Q: The site on this target, the molybdopterin synthase sulfur carrier subunit from Thermocladium, is a sheet surface rich in tryptophan, leucine and phenylalanine, with a lysine, acidic residues and asparagines among them. A binder has to cover the greasy part while giving each charge and polar group a suitable partner. How does the starting nanobody manage that? Residues are numbered sequentially along each chain.
Target sequence: MRIKVWFLATLFNLAGDLWINMAVPDGATINDLLQAISNIKPAVIHAVMDGERLKRDYIITVNGRDIAFLSGSMTVLREGDEVAIFPSLILS
Starting nanobody sequence: EVQLVESGGGLVQAGGSLRLFCAASGFTSDNYPMAWLRQAPGKRREWVALILTNGGTLYADSVKDRFTISRDNAKNTVSLQMNSLKPEDTAIYFCAREDDNGNPLWGQGTQVTVSS

In silico complex, binder last:
């Protein structure tokens, strides 16, 4: 299935692309997508991940909804989903 | 041929408002994601706002609650309403979307200058 991934805010310059189209297996989760991205844009993954966890100052959305309100890294993706990755400013 | 044309830029006082437009022509699809970016003098181009295919919107923290992106599919345009403008919003503003092959396409940009 095909997923569109947006690299927003500071990730835009790090990725060198504003978005990419990814092919992932049917039933793939956000975790599976992050692993697929690491194969082609490892610098992005190094910036947003702390080990196997998303750093707290980054947000991932699926079709505009933060995965924190879905199933987190286990959120299942569908054909044509639009995933965005970007830093969240800490308001302090 | 495909084109993106930005318009609506200009000079405005701090605290003022402007509305930018991005007109798309020559595309075969009318419902796809589109982004606004900006480039201030001496800085890298930065993302400002994104409107998704489903109409969902995302904003950079620096413009959240001041800028509103919207799409008019009937006119094949996307707009950026910019309120409470600050001098740090001074930049060339670009719209971007994918072309029919999935490659990025940019407009020529429109200058926004916010004076103190």
């Amino acid at each position: 299935m095909r997923i569109k991934v947006w690299f927003l805010a500071t990730l835009f310059n790090l990725a060198g692309d504003l978005w990419i189209n990814m092919a992932v297996p049917d039933g793939a989760t956000i975790n599976d997508l992050l692993q697929a991205i690491s194969n082609i844009k490892p610098a992005v993954i190094h910036a947003v991940m702390d080990g196997e966890r998303l750093k707290r100052d980054y947000i991932i959305t699926v079709n505009g909804r933060d995965i924190a309100f879905l199933s987190g890294s286990m959120t299942v993706l569908r054909e044509g989903d639009e995933v965005a990755i970007f830093p969240s400013l800490i308001l302090s | 041929e495909v084109q993106l044309v930005e318009s609506g830029g200009g000079l405005v006082q701090a605290g003022g408002s402007l509305r930018l437009f991005c007109a798309a022509s020559g595309f075969t699809s009318d419902n796809y994601p589109m982004a606004w970016l900006r480039q201030a003098p001496g800085k890298r181009r930065e993302w400002v706002a994104l409107i998704l295919t489903n109409g969902g919107t995302l904003y950079a923290d620096s413009v959240k609650d001041r800028f509103t992106i919207s799409r008019d599919n009937a006119k094949n345009t996307v707009s950026l309403q910019m309120n409470s403008l600050k001098p740090e919003d001074t930049a060339i503003y670009f719209c971007a979307r994918e072309d029919d092959n999935g490659n990025p396409l940019w407009g020529q940009g429109t200058q926004v200058t916010v004076s103190s």

A: Its middle is greasy. In the second binding loop (CDR2), the binder's Leu50 sits against target Trp6 and Leu8, Leu58 against target Phe86, and Leu52 against target Asn63 and Glu82. Polar contacts surround them: Thr53 hydrogen-bonds target Glu82, and Asn54 hydrogen-bonds the backbone of target Asn63. In CDR3, the binder's Glu98 forms a salt bridge with target Lys4 and a hydrogen bond with target Trp19, which Pro104 also touches. All structures and binding effects discussed here are computed predictions, not laboratory findings.

Q: Start with Glu98 in CDR3. What does E98D do, keeping the acid but shortening the side chain?

A: The variant is expected to be a far weaker binder, so the starting nanobody remains the working design. Glu98 pairs with target Lys4 and also contacts target Trp19. The model gives no reliable placement for the aspartate version, so its contacts can't be compared. The shorter side chain may not reach both partners, but that is an inference.

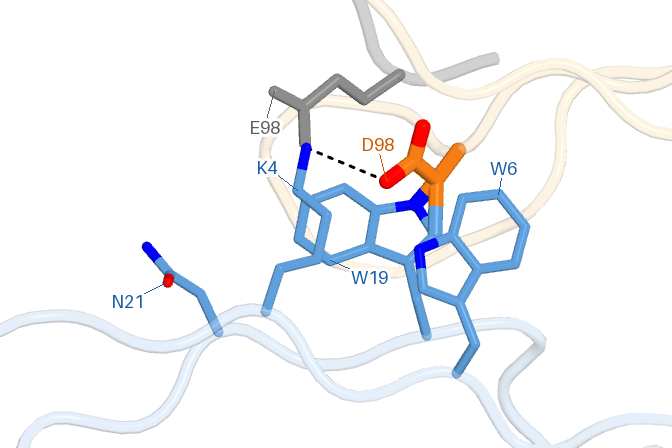
Close-up of E98D, with the old side chain in gray, the new one in orange and target residues Lys4, Trp6, Trp19 and Asn21 in blue. Throughout, dashed lines are the polar contacts of just the one model drawn; the text follows the consensus of the predictions, so the two can differ.

Q: What about G56A in CDR2, which adds a single methyl group?

A: Predicted affinity rises, and G56A becomes part of the working design. Gly56 has no lasting contact with the target, while Ala56 comes just within reach of target Asn63 and Gly64. The methyl may help by filling a little space there, though such a light contact explains the gain only tentatively.

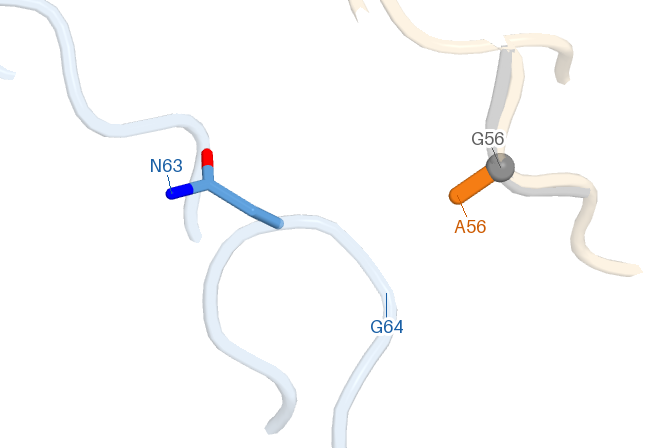
Close-up of G56A, with target residues Asn63 and Gly64.

Q: Now L50G, also in CDR2, which removes a whole greasy side chain?

A: The modelled interface deteriorates badly, and the swap is dropped. Leu50 covers target Trp6 and Leu8; Gly50 holds on to neither. Leu52 moves onto target Trp6, and Arg44 and Arg45 in the framework pick up contacts with target Asn13, but Glu98 loses its hydrogen bond to target Trp19. The likely reason is the loss of nonpolar surface in a greasy patch.

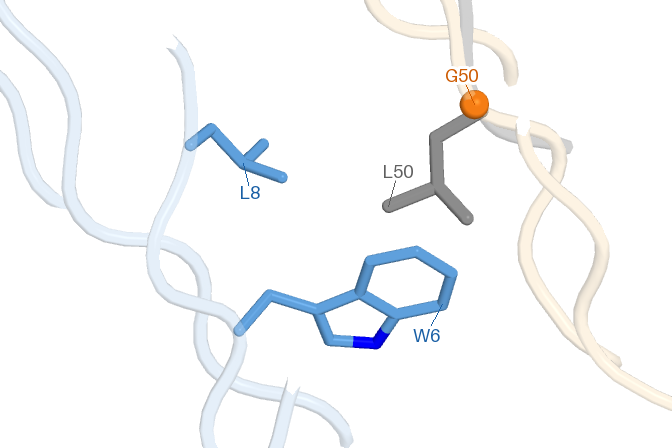
Close-up of L50G, with target residues Trp6 and Leu8.

Q: In CDR3, N103Y trades a small polar side chain for a large aromatic one. How does it fare?

A: It ranks about level with the working design, which stays unchanged. Asn103 only grazes target Trp19, and Tyr103 makes no lasting contact at all. With so little at stake on either side of the swap, a flat result is reasonable.

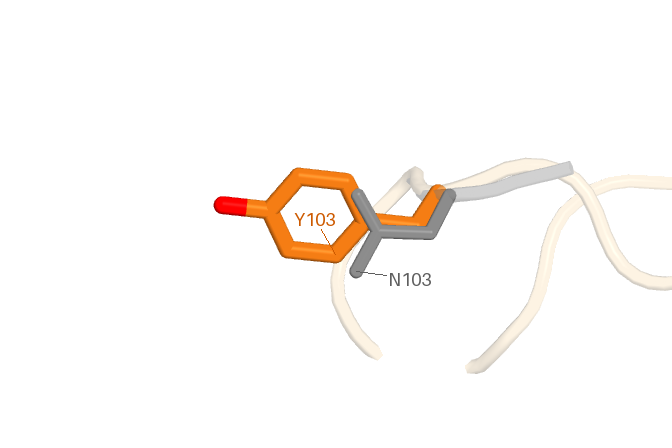
Close-up of N103Y, where no target residue is close enough to be drawn.

Q: And N54K in CDR2, which brings in a longer, positively charged side chain?

A: This variant is predicted to weaken binding, so Asn54 is kept. The asparagine side chain hydrogen-bonds the backbone of target Asn63, and Lys54 finds no steady partner. Arg44 and Arg45 gain contacts with target Asn13 and Phe12, which evidently don't compensate. The lost hydrogen bond is the probable cause.

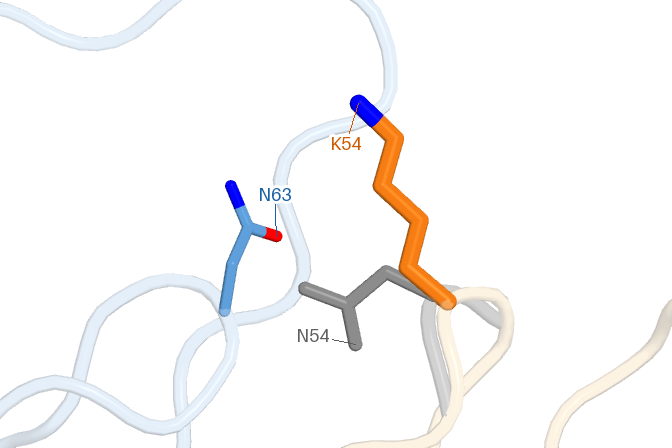
Close-up of N54K, with target residue Asn63.

Q: P104S, in CDR3, replaces a compact nonpolar residue with a small polar one. What is the outcome?

A: It ranks worse, and the working design keeps Pro104. Both residues rest against target Trp19, and Arg44 even gains a contact with target Asn13, so the contact list alone doesn't explain the drop. Serine may simply offer that tryptophan less nonpolar surface.

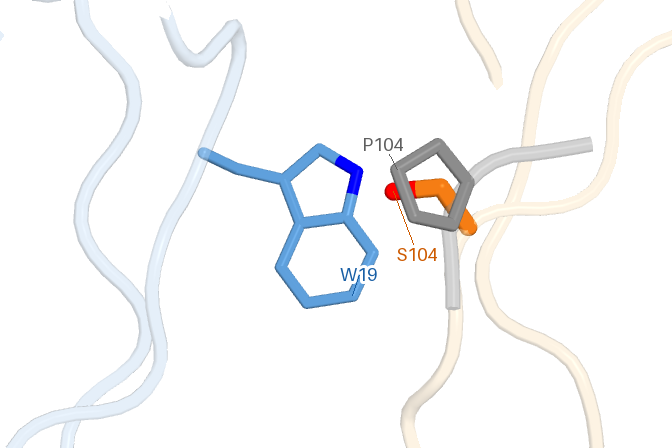
Close-up of P104S, with target residue Trp19.

Q: Gly102 is close by in CDR3. What does G102N do?

A: Predicted affinity falls sharply, and the glycine stays. Gly102 lightly touches target Trp19; Asn102 does the same and also reaches target Asn21. Thr53 and Glu98 even settle more closely against target Glu82 and Lys4. Nothing in these contacts accounts for so large a loss. One possibility is that this spot has little room for a side chain.

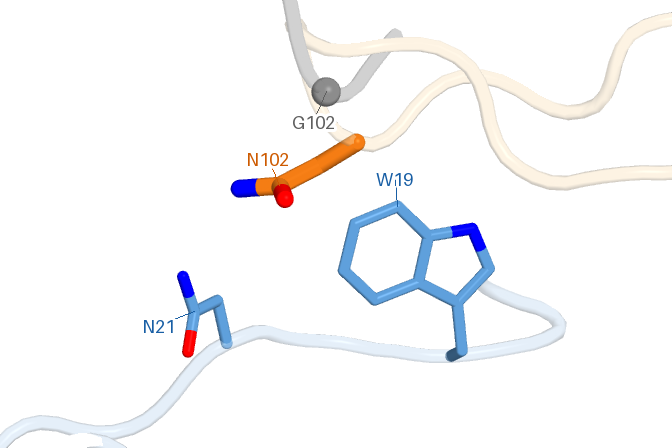
Close-up of G102N, with target residues Trp19 and Asn21.

Q: Moving to CDR1, what happens with P33E, a nonpolar residue exchanged for an acidic one?

A: The variant is expected to be a weaker binder and isn't carried forward. In the working design, Pro33 lies against target Lys4, Trp6 and Glu82. Glu33 still touches the first two and gains a salt bridge with Lys4, but it also puts a negative charge near target Glu82. Repulsion between the two acids plausibly outweighs the new attraction.

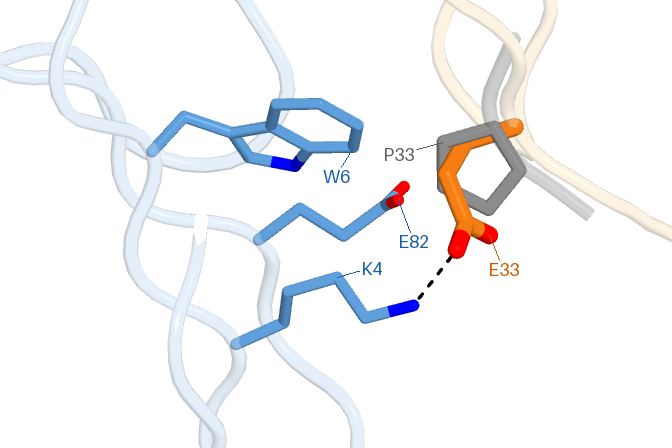
Close-up of P33E, with target residues Lys4, Trp6 and Glu82.

Q: Back in CDR2, L58Y swaps an aliphatic side chain for an aromatic one with a hydroxyl. How does it rank?

A: Better: the swap is predicted to strengthen binding, and Tyr58 joins Ala56 in the working design. Leu58 covers target Leu8 and Phe86. Tyr58 keeps both, adds target Ala84, and forms hydrogen bonds with target Thr61 and the backbone of target Gly64. Ala96 also closes on target Trp19, although Glu98 loses its hydrogen bond there. A larger surface that can also hydrogen-bond is the likely advantage.

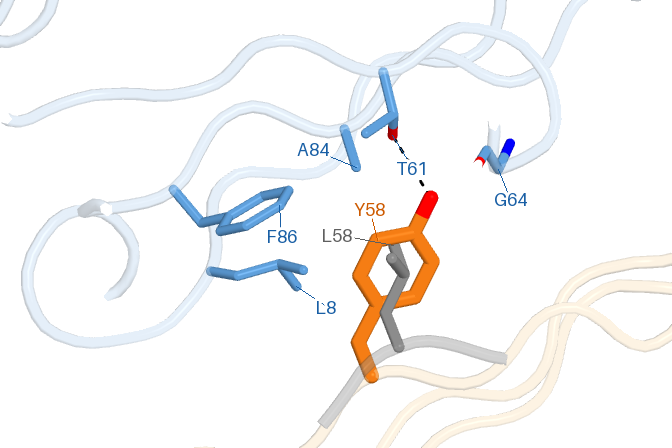
Close-up of L58Y, with target residues Leu8, Thr61, Gly64, Ala84 and Phe86.

Q: Does that position need the aromatic ring, or would another polar side chain do? Consider Y58Q.

A: The modelled interface deteriorates, so Tyr58 stays. Gln58 still lies against target Leu8 and Phe86 but loses target Ala84 and both hydrogen bonds. Glu98 also gives up a hydrogen bond to target Asn21. Polarity alone doesn't seem to replace tyrosine's combination of aromatic surface and hydroxyl.

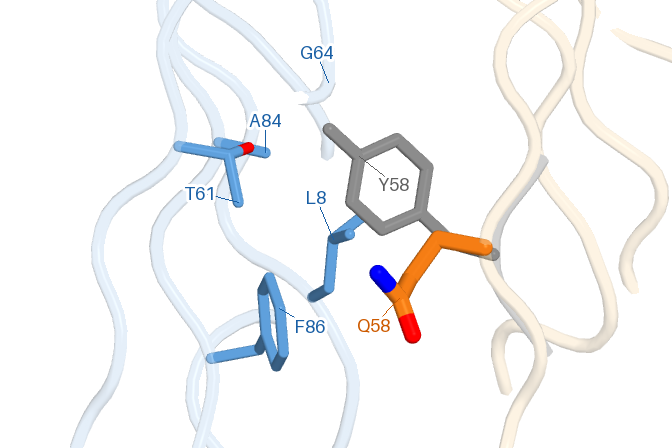
Close-up of Y58Q, with target residues Leu8, Thr61, Gly64, Ala84 and Phe86.

Q: Leu50 could also be trimmed rather than stripped away. What does L50V do?

A: It is predicted to bind far more weakly, and the working design keeps Leu50. Val50 still covers target Trp6 but no longer reaches target Leu8. Trp47 gains a contact with target Phe12 without rescuing the variant. Valine is nonpolar too, so size appears to matter here as well as greasiness.

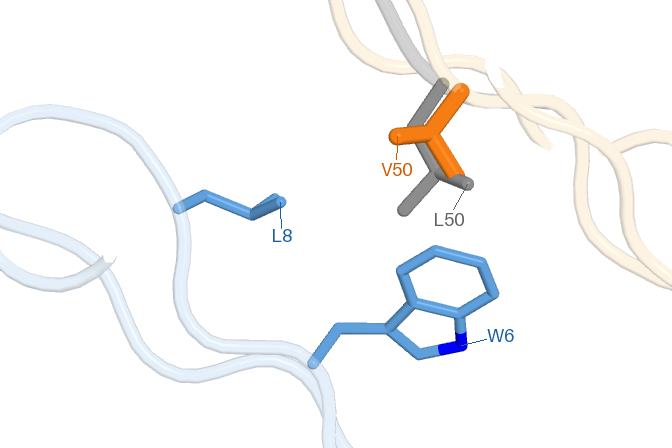
Close-up of L50V, with target residues Trp6 and Leu8.

Q: If Gly102 is replaced by something nonpolar instead, as in G102L, what follows?

A: Predicted affinity drops steeply, and Gly102 is retained. The glycine brushes target Trp19 and Asn21. The model offers no trustworthy placement for the leucine version, so there are no new contacts to interpret. A polar and a nonpolar side chain have now both ranked far worse here, which fits a limit on size, though it doesn't prove one.

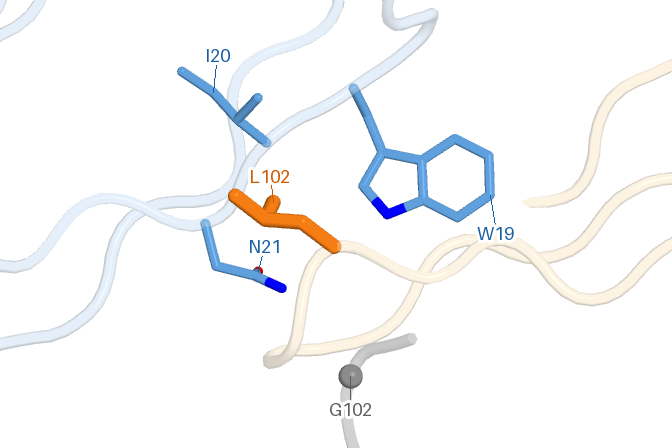
Close-up of G102L, with the variant laid onto the earlier design's pose and target residues Trp19, Ile20 and Asn21.

Q: What does L52G do to the other CDR2 leucine?

A: The variant ranks far worse, and Leu52 remains. Leu52 covers target Asn63 and Glu82, while Gly52 only skims target Trp6 and Glu82. The effects spread: Pro33 loses target Glu82, Leu37 loses target Leu18 and Leu50 loses target Leu8. New contacts from Thr53 and Tyr58 don't make up for this. Losing the side chain's bulk is the simplest explanation.

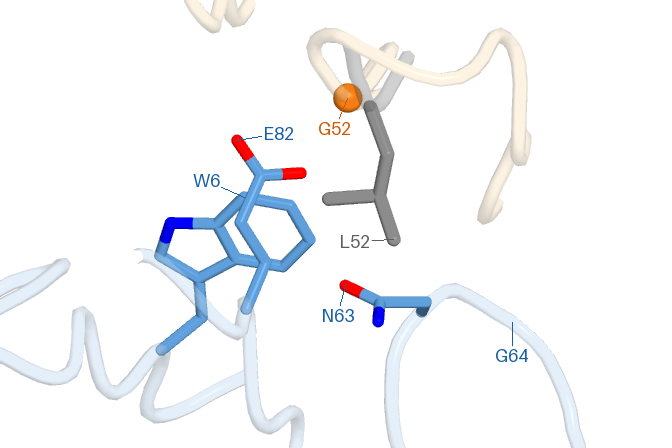
Close-up of L52G, with target residues Trp6, Asn63, Gly64 and Glu82.

Q: Position 104 has been tried with serine. What about a long, positively charged side chain, P104K?

A: The modelled interface improves, and Lys104 enters the working design beside Ala56 and Tyr58. Pro104 only rests against target Trp19. Lys104 keeps that contact, hydrogen-bonds the same residue's backbone and forms a salt bridge with target Asp17. The pairing of opposite charges is the probable source of the gain.

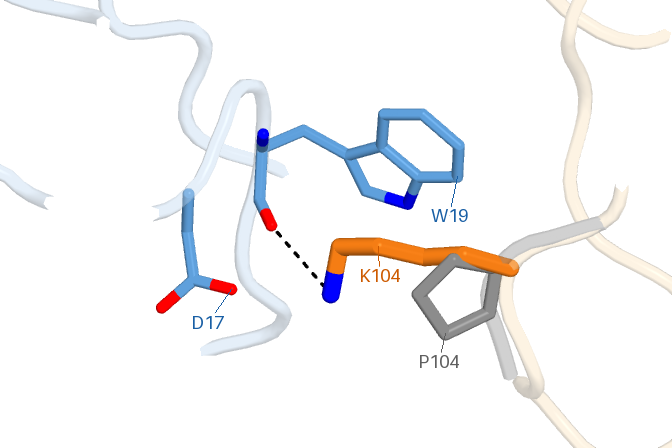
Close-up of P104K, with target residues Asp17 and Trp19.

Q: Arg97 is another CDR3 residue. Does R97M, which removes its charge, matter?

A: Hardly: the prediction is about the same, and Arg97 stays. Arginine and methionine alike make only marginal contact with target Trp19. Leu52 gains a contact with target Trp6, with no clear benefit. The charge has no target partner in the model, which may be why losing it costs little.

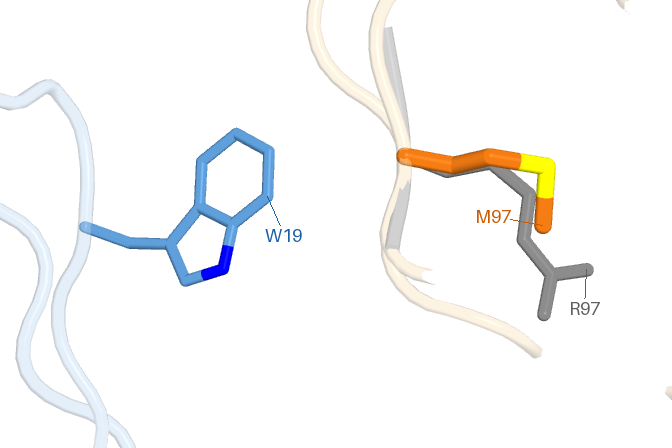
Close-up of R97M, with target residue Trp19.

Q: Is it the length of Lys104 that counts, or its charge? What does K104L show?

A: This variant is expected to be a much weaker binder, so Lys104 is kept. Leu104 loses the salt bridge with target Asp17 and every contact with target Trp19, resting on target Leu18 instead. Ala96 also leaves Trp19, and Glu98 loses its hydrogen bond to target Asn21. A nonpolar side chain can't pair with Asp17, which probably accounts for part of the loss.

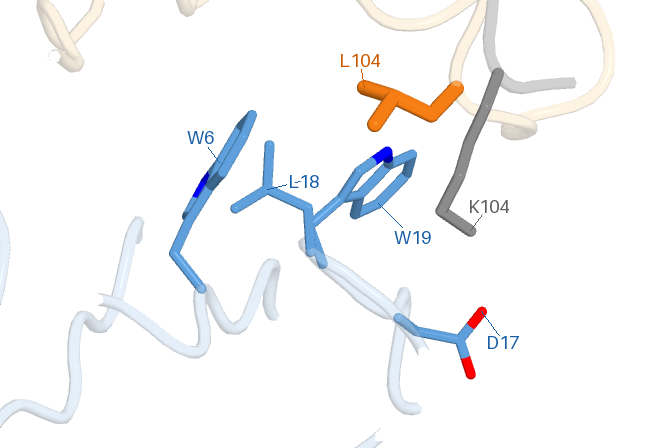
Close-up of K104L, with target residues Trp6, Asp17, Leu18 and Trp19.

Q: And R97V, a shorter nonpolar choice at position 97?

A: It ranks level with the working design, which is left as it was. Val97, like Arg97, barely meets target Trp19, and Leu52 again gains target Trp6. Three quite different side chains give similar predictions here, consistent with a position at the margin of the interface.

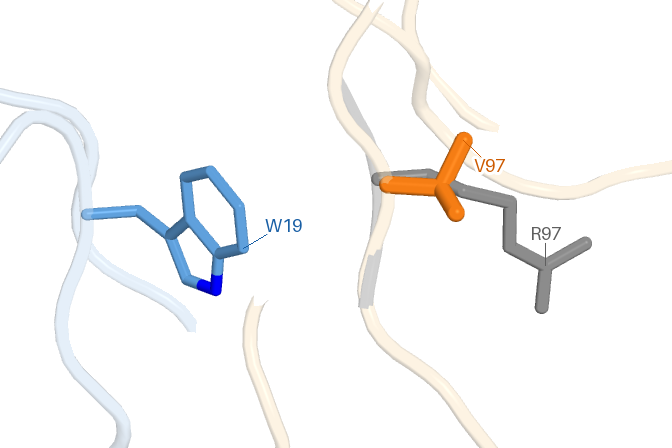
Close-up of R97V, with target residue Trp19.

Q: Which design comes out on top, then?

A: The best is the starting nanobody with G56A, L58Y and P104K, and it is predicted to bind far more strongly than the start.
Final nanobody sequence: EVQLVESGGGLVQAGGSLRLFCAASGFTSDNYPMAWLRQAPGKRREWVALILTNGATYYADSVKDRFTISRDNAKNTVSLQMNSLKPEDTAIYFCAREDDNGNKLWGQGTQVTVSS

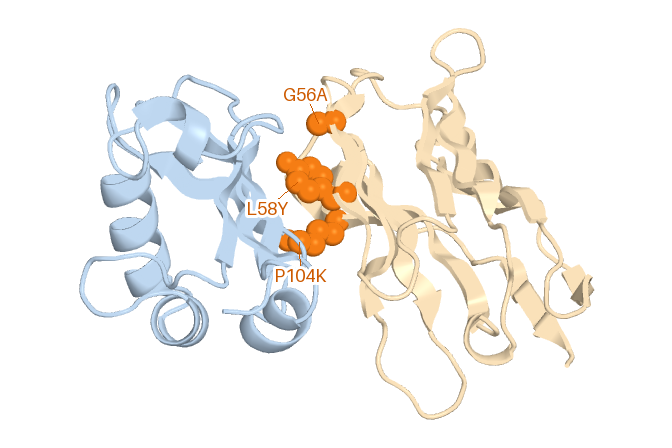
The whole final complex, with the target in pale blue, the binder in pale orange and the side chains that differ from the start as orange spheres.

Q: What does this target want from a binder?

A: The predictions favor a greasy center with well-matched polar contacts around it. Leu50 should stay full-sized to cover target Trp6 and Leu8, since both valine and glycine rank far worse. Leu52 also needs its bulk, though only glycine is tried there. Position 58 favors tyrosine, which combines aromatic surface with hydrogen bonds, over leucine or glutamine.

Around that center, the predictions favor Glu98 facing target Lys4, Asn54 holding the backbone of target Asn63, and Lys104 pairing with target Asp17 while keeping hold of Trp19. At 104, serine and leucine both rank worse than the residues they replace. Ala56 gives a predicted gain that its faint contacts only partly explain.

The predictions advise against shortening Glu98, placing an acid at position 33 near target Glu82, or putting asparagine or leucine at Gly102, where the cause remains uncertain. Positions 97 and 103 tolerate the swaps tried, so they look like places to adjust other properties with little predicted cost to binding.